Q: The target is a bacterial four helix bundle protein: MPPYDITERTFEFAVQIVDLCVRRGERPGAPRRISDQLLKAGTSIGANVEEGQAGQSRADFISKNAIALKEARETAYWLRLLKRTLLVGSSEVETLLAEAEELKRILGAIVCRAKENA

The starting nanobody, numbered sequentially along its chain: QVQLQESGGGLVQAGGSLRLSCAASERTDIIMSMGWFRQGPGKEREFAAAIRWRDGSTYYADSVKGRFTISRDNDKNTVYLQMNSLKPDDTAVYYCAANFWAGSDGEMREEYVDYWGQGTQVTVSS

In silico complex, binder last:
């Protein structure tokens, strides 16, 4: 297996977010609207990580990963909301929430360490 | 927390070869490039070689091109520096380096290195 990097990890997370939002957003109203927000935030994590790697400066790298961190925090918020309001004990939501929390920790460490070296 | 552990340094005669290894521990998913710097006696630390994690692209300082080869073992998160045709001027402490950002051109810049190894001595005798 090739080693995973943060870009691959956040892309896989985005795939799982899309899968969840498609299944849970079919009903109009609150389910759809929450799913739309979760979809936007959850897929934006990886998009910003990719933009940071393609950037032309260290400052741009730091800025994009800081945005990814904000998106990871928002994603965790929406997943907690879904956990509370949709299905008790949904293992899929629990698994994604655990990953979102880990992505917050990882991106926080990257931003903090990169700022120390800038 | 990433830790880099170098091995393979030592004493070698001019014209000889050595292979350095650097293993990255914990949180290797945040590393986007790895490479080697070296610092000879009385000199500033200088870039030697780097490999970009995503596509395997390699980059070399002019002073080592054609003689040094950087490679990786994806399964173990280890990079290697194969040093051939060694010269006394290659005598240095060789430092493993890792970076969260590969840069637009793929070279590592010392000021952007996120993690350093402790260094391993390579001594090339006449």
């Amino acid at each position: 297996m090739p080693p995973y990097d943060i870009t691959e990890r956040t892309f896989e997370f985005a795939v799982q977010i899309v899968d969840l939002c498609v299944r849970r957003g079919e009903r109009p109203g609150a389910p759809r609207r929450i799913s739309d927000q979760l979809l936007k935030a959850g897929t934006s994590i990886g998009a910003n990580v990719e933009e940071g790697q393609a950037g032309q400066s260290r400052a741009d790298f730091i800025s994009k990963n800081a945005i990814a961190l904000k998106e990871a925090r928002e994603t965790a918020y929406w997943l907690r909301l879904l956990k509370r309001t949709l299905l008790v004990g949904s293992s899929e939501v629990e698994t994604l929430l655990a990953e979102a929390e880990e992505l917050k920790r990882i991106l926080g460490a990257i931003v903090c360490r990169a700022k120390e070296n800038a | 927390q990433v830790q880099l552990q170098e091995s393979g340094g030592g004493l070698v005669q001019a014209g000889g070869s050595l292979r350095l290894s650097c293993a990255a521990s914990e949180r290797t998913d945040i590393i986007m490039s790895m490479g080697w710097f070296r610092q000879g006696p009385g000199k500033e630390r200088e870039f030697a070689a780097a490999i970009r994690w995503r596509d395997g692209s390699t980059y070399y300082a002019d002073s080592v091109k054609g003689r040094f080869t950087i490679s990786r073992d994806n399964d173990k998160n280890t990079v290697y520096l194969q040093m051939n045709s060694l010269k006394p001027d290659d005598t240095a402490v060789y430092y493993c380096a890792a970076n969260f950002w590969a840069g637009s051109d793929g070279e590592m810049r010392e000021e952007y290195v996120d993690y350093w190894g402790q260094g391993t001595q390579v001594t090339v005798s006449s």

A: The structures are modelled, and every outcome comes from comparing predicted interfaces rather than from measurement.

Q: The first step makes two swaps in the binder's CDR3, p.Trp101Ile and p.Tyr112Asp. Trp101 hydrogen-bonds to the backbone of target Gln53 and lies against Gln56, Ser57, Arg58 and Phe61. Tyr112 also rests on Arg58. What happens?

A: The pair comes out behind in the prediction. The model cannot place this variant reliably, so the cause is unclear, though losing both aromatic rings may matter.

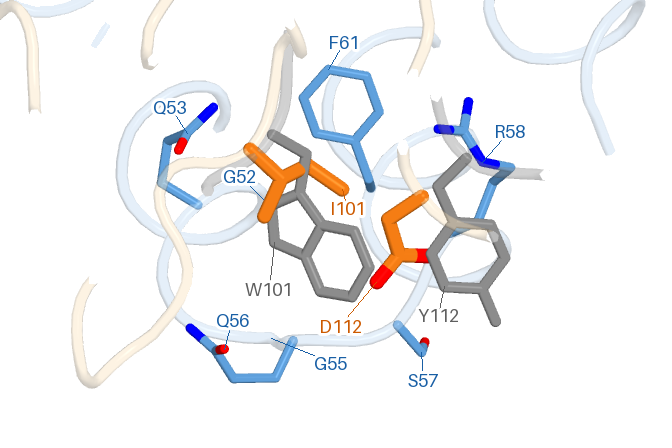
p.Trp101Ile and p.Tyr112Asp near target Gln53, Arg58 and Phe61, with old side chains gray, new ones orange and target residues blue. Throughout, dashed lines are the polar contacts of just the one model drawn; only those that persist from model to model count as bonds in the text.

Q: From the start again, what about p.Phe100Ile with p.Trp101Gln? Phe100, in CDR3, touches target Phe61, Ile110 and Arg113 and makes a backbone hydrogen bond to Gln53.

A: This comes out far ahead and becomes the best design so far. Ile100 keeps those contacts and adds target Ala114, while Gln101 hydrogen-bonds to Arg58 and still meets Phe61. Binder CDR1 also gains contact with target Ile106 and Ala109. A compact hydrophobe beside a polar partner for arginine may fit better than two rings, but neither swap can be credited alone.

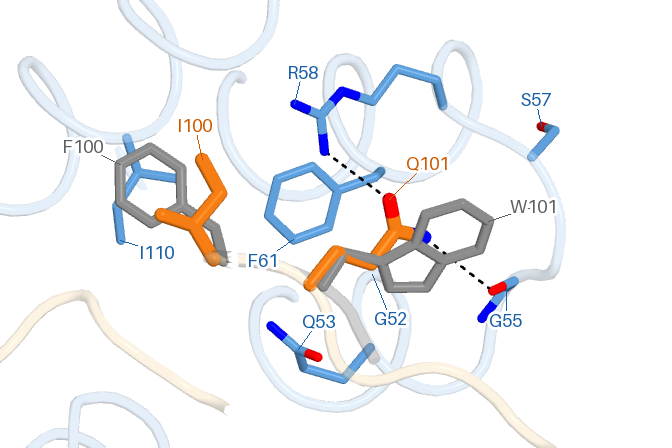
p.Phe100Ile and p.Trp101Gln beside target Arg58, Phe61 and Ile110.

Q: On that design, take p.Met32His, p.Arg54His and p.Gln101Ser. Met32 in CDR1 touches target Asp5 and Gln53, Arg54 in CDR2 forms a salt bridge with Glu50, and Gln101 holds Arg58.

A: The prediction puts it far behind, with no dependable binding geometry. Serine may be too short to replace glutamine, and mostly neutral histidine is a poor salt-bridge partner, but the effects cannot be separated.

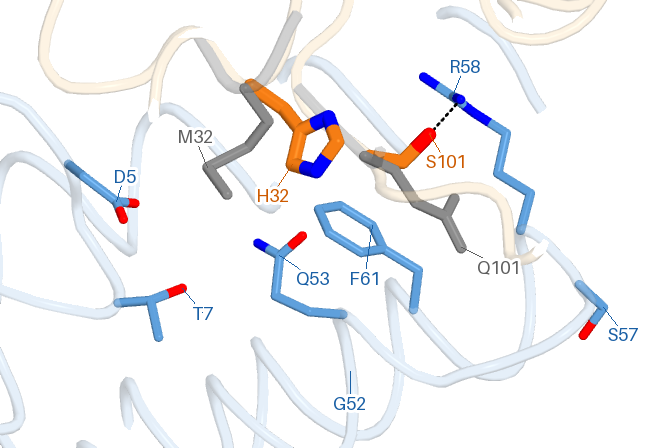
p.Met32His and p.Gln101Ser with target Asp5, Gln53 and Arg58.

Q: And p.Gln101Val with p.Ser104Gly? These CDR3 residues hydrogen-bond to target Arg58 and Gln56, respectively.

A: They come out far behind, and the placement is uncertain. Neither replacement has a side chain that can hydrogen-bond, which may contribute.

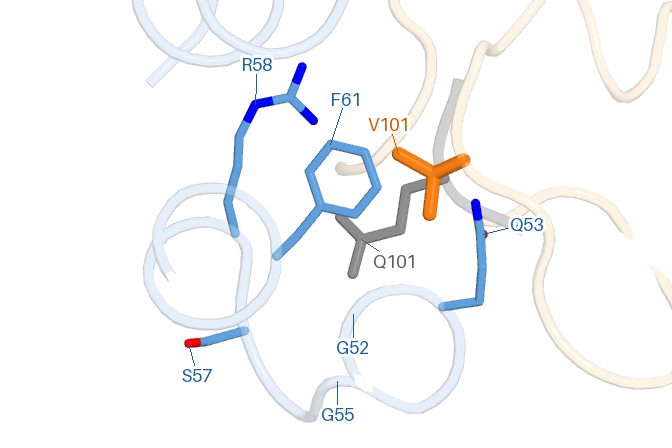
p.Gln101Val near target Ser57, Arg58 and Phe61.

Q: Next are p.Arg54Tyr, p.Tyr112Lys and p.Tyr115Asp. Arg54 pairs with target Glu50, Tyr112 now only grazes Asn117, and Tyr115 in CDR3 leans on Arg113.

A: This step lands far behind in the prediction. Tyr54 meets target Asp5 and Glu8, Lys112 finds no lasting partner, and Asp115 forms a salt bridge with Arg113. However, the binder shifts, losing the Ile100 contact with target Ile110 and the Asp29 salt bridge to target Arg9. The new contacts apparently do not make up for that.

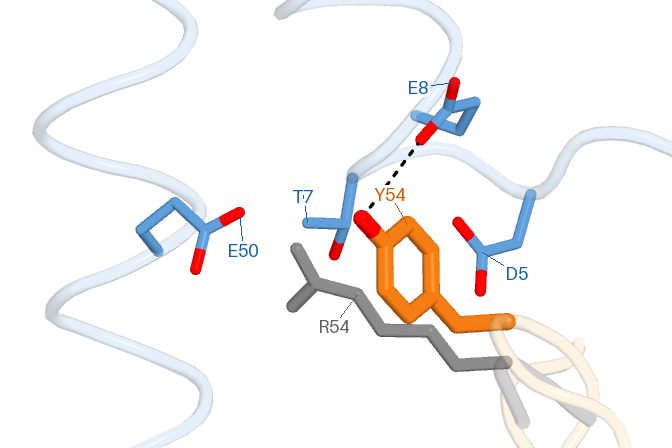
p.Arg54Tyr among target Asp5, Glu8 and Glu50.

Q: How about p.Ile30Leu, p.Ser104Pro and p.Tyr115Met? Ile30 in CDR1 touches target Ile110, Ser104 bonds to Gln56, and Tyr115 covers Arg113.

A: Together they come out behind. Leu30 adds target Ala109, but Pro104 and Met115 only brush their partners, and binder Val113 loses a backbone hydrogen bond to target Asn117. A looser CDR3 may outweigh any gain in CDR1.

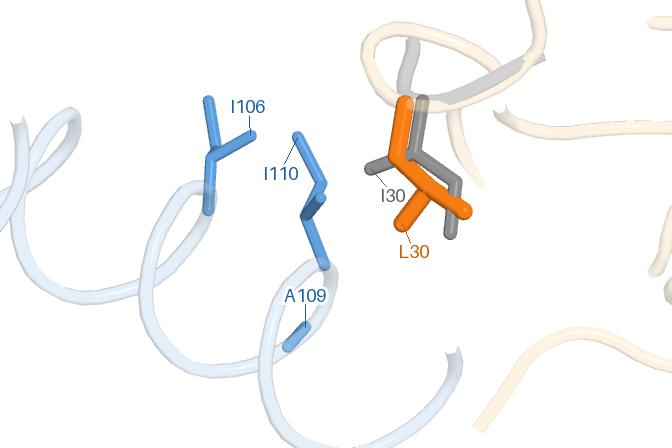
p.Ile30Leu beside target Ile106, Ala109 and Ile110.

Q: What does p.Asp29Phe do in CDR1? Asp29 has a salt bridge to target Arg9, a backbone hydrogen bond with Ile6 and contact with Ile106, and it sits near Glu102.

A: It comes out ahead in the prediction and is the new best design so far. Phe29 keeps the backbone bond and spreads across target Pro3, Tyr4, Asp5, Arg9 and Ile106. Broader packing and relief from the like charge of Glu102 probably repay the lost salt bridge.

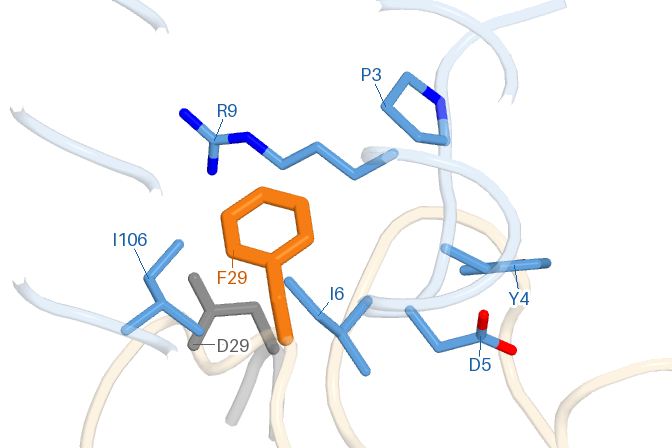
p.Asp29Phe against target Pro3, Tyr4, Arg9 and Ile106.

Q: With Phe29 kept, consider p.Gln101Phe and p.Ala102Ile. Gln101 engages target Arg58 and Phe61, and its CDR3 neighbor Ala102 makes a backbone hydrogen bond to Gln53.

A: The prediction places this pair behind. Phe101 lies against target Ser57, Arg58 and Phe61 without a hydrogen bond, and Ile102 hardly reaches Gln53. The added bulk seems a poor trade for those polar links.

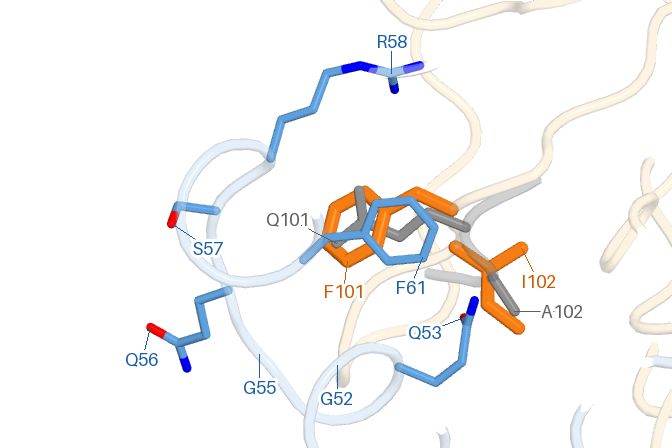
p.Gln101Phe and p.Ala102Ile near target Gln53, Arg58 and Phe61.

Q: What of p.Ile100Trp? Ile100 sits against target Phe61, Arg113 and Ala114, with its backbone bonded to Gln53.

A: Tryptophan comes out far behind, with no trustworthy placement. The space between these helices accommodates isoleucine or phenylalanine in the models, so the double ring may be too large.

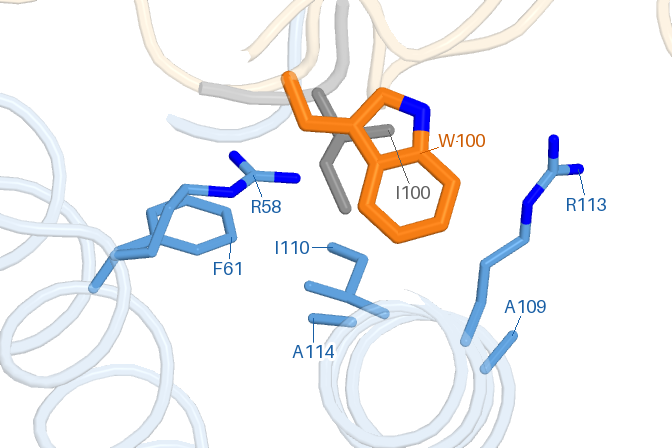
p.Ile100Trp among target Phe61, Ile110, Arg113 and Ala114.

Q: And p.Ala102Ile alone, where alanine's backbone bonds to target Gln53?

A: By itself it falls far behind in the prediction, and the model settles on no clear arrangement. In these surroundings, a branched side chain may disturb the loop's approach to Gln53.

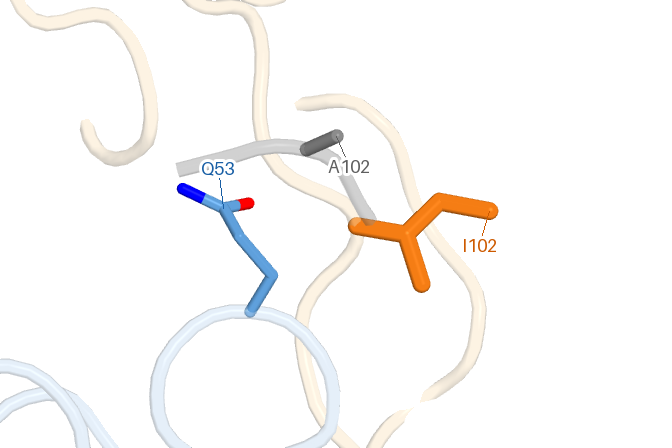
p.Ala102Ile, overlaid on the earlier design's pose, beside target Gln53.

Q: Suppose it is p.Ala102Val plus p.Arg54Tyr, changing the residues that bond to target Gln53 and Glu50?

A: That also comes out far behind, without a reliable complex. Valine is branched too, but the loss of Arg54 could equally be responsible.

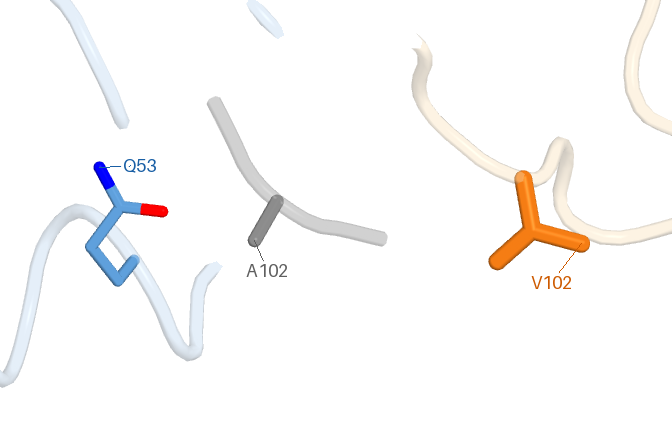
p.Ala102Val, overlaid on the earlier design's pose, near target Gln53.

Q: Now p.Ala102Ile joins p.Tyr112Asn. Ala102 has its bond to target Gln53, and Tyr112 only skims Asn117.

A: Far behind is where the prediction leaves it. Its position on the target is unresolved, and Asn112 shows no sign of offsetting Ile102.

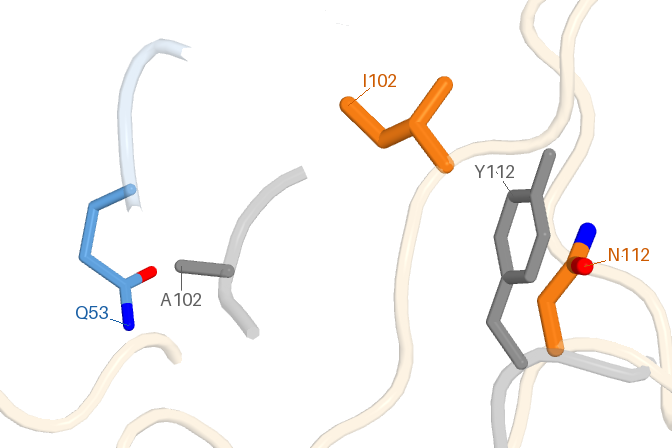
p.Ala102Ile and p.Tyr112Asn, overlaid on the earlier design's pose, with target Gln53.

Q: What about p.Ser33Arg, p.Ala102Ile and p.Ser104Gly? Ala102 bonds to target Gln53, while Ser33 in CDR1 and, in this design, Ser104 have no consistent target contact.

A: The trio comes out ahead, and all its swaps carry forward in the best design so far. Ile102 keeps the backbone bond and now also nestles against Gln53, although binder Met32 loses contact with target Thr7. Arg33 and Gly104 make no stable target contact, so contacts alone don't explain the reversal. One or both may reshape the loops to suit isoleucine, perhaps through glycine's flexibility.

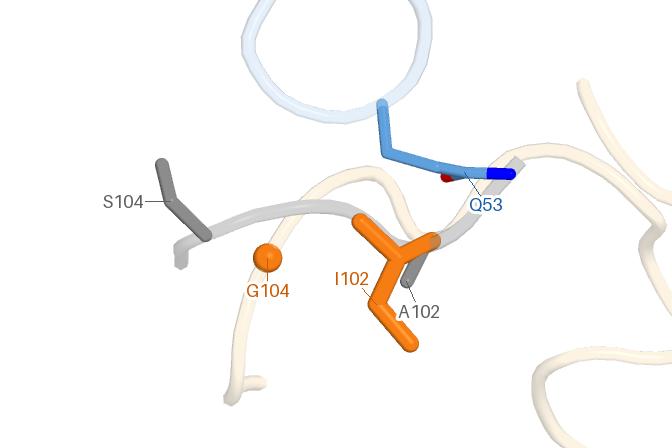
p.Ala102Ile and p.Ser104Gly with target Gln53.

Q: How does p.Arg54Lys fare? Arg54 now rests against target Glu8.

A: It comes out far behind in the prediction. Lys54 makes only glancing contact with target Asp5 and Thr7. The charge is unchanged, so arginine's reach and flat guanidinium group probably matter.

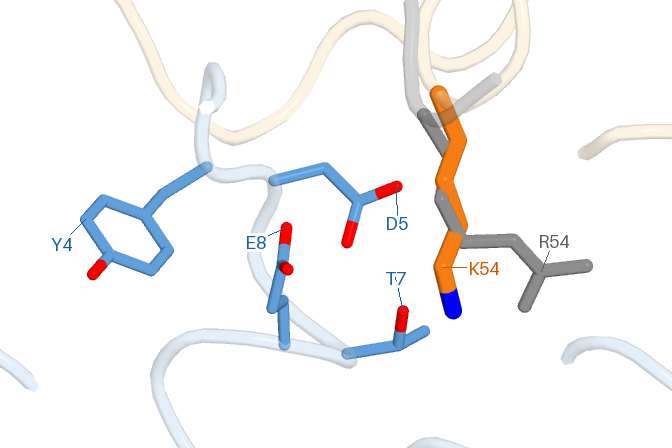
p.Arg54Lys near target Asp5, Thr7 and Glu8.

Q: Take p.Ile100Glu, p.Gln101Thr and p.Glu111His in CDR3. Ile100 touches target Phe61, Ile110, Arg113 and Ala114, Gln101 hydrogen-bonds to Arg58 and the Ser57 backbone, and Glu111 has no regular partner.

A: The prediction leaves this variant far behind, with no credible placement. Glutamate would bring charge into a largely hydrophobic patch and threonine is shorter than glutamine, though neither effect is isolated.

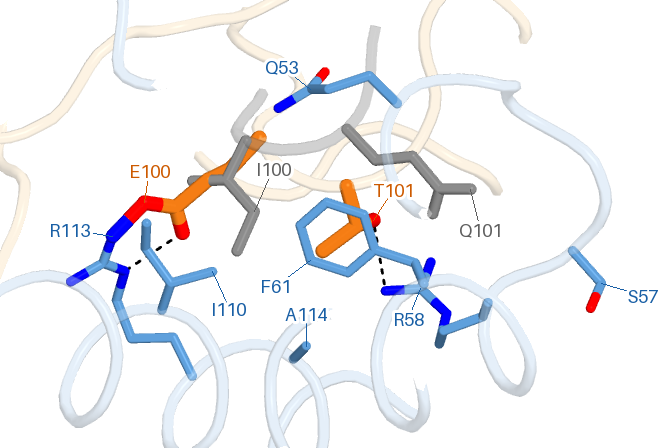
p.Ile100Glu and p.Gln101Thr near target Ser57, Arg58, Phe61 and Ile110.

Q: Which design is best overall?

A: The one carrying p.Asp29Phe, p.Ser33Arg, p.Phe100Ile, p.Trp101Gln, p.Ala102Ile and p.Ser104Gly. It comes out far ahead of the start in the prediction, with moderate confidence in its interface.

Its sequence is: QVQLQESGGGLVQAGGSLRLSCAASERTFIIMRMGWFRQGPGKEREFAAAIRWRDGSTYYADSVKGRFTISRDNDKNTVYLQMNSLKPDDTAVYYCAANIQIGGDGEMREEYVDYWGQGTQVTVSS

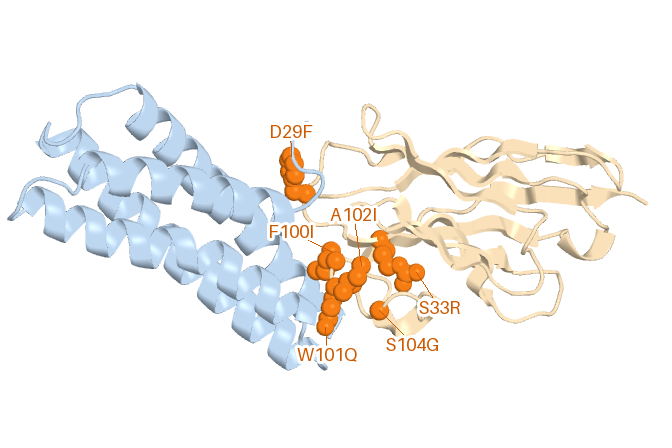
The final complex, with the target pale blue, the binder pale orange and side chains that differ from the start as orange spheres.

Q: What does this target want from a binder?

A: The predictions favor a compact hydrophobe at binder position 100, against target Phe61, Ile110 and Ala114, and glutamine at 101, long and polar enough to bond with Ser57 and Arg58. They favor an aromatic ring at 29, spanning the target's N-terminal loop and Ile106, and arginine at 54, beside Glu8. Isoleucine at 102 suits target Gln53, but is favored only alongside Arg33 and Gly104.

The modelled interface also retains binder Ile30 on target Ile110, Met32 on Asp5 and Gln53, Asp114 paired with Arg58, and Tyr115 on Arg113, though none is tested alone.

The predictions argue against tryptophan at 100, lysine at 54 and isoleucine at 102 by itself. Less firmly, since they come with other swaps, they discourage charge at 100 and short or purely hydrophobic side chains at 101.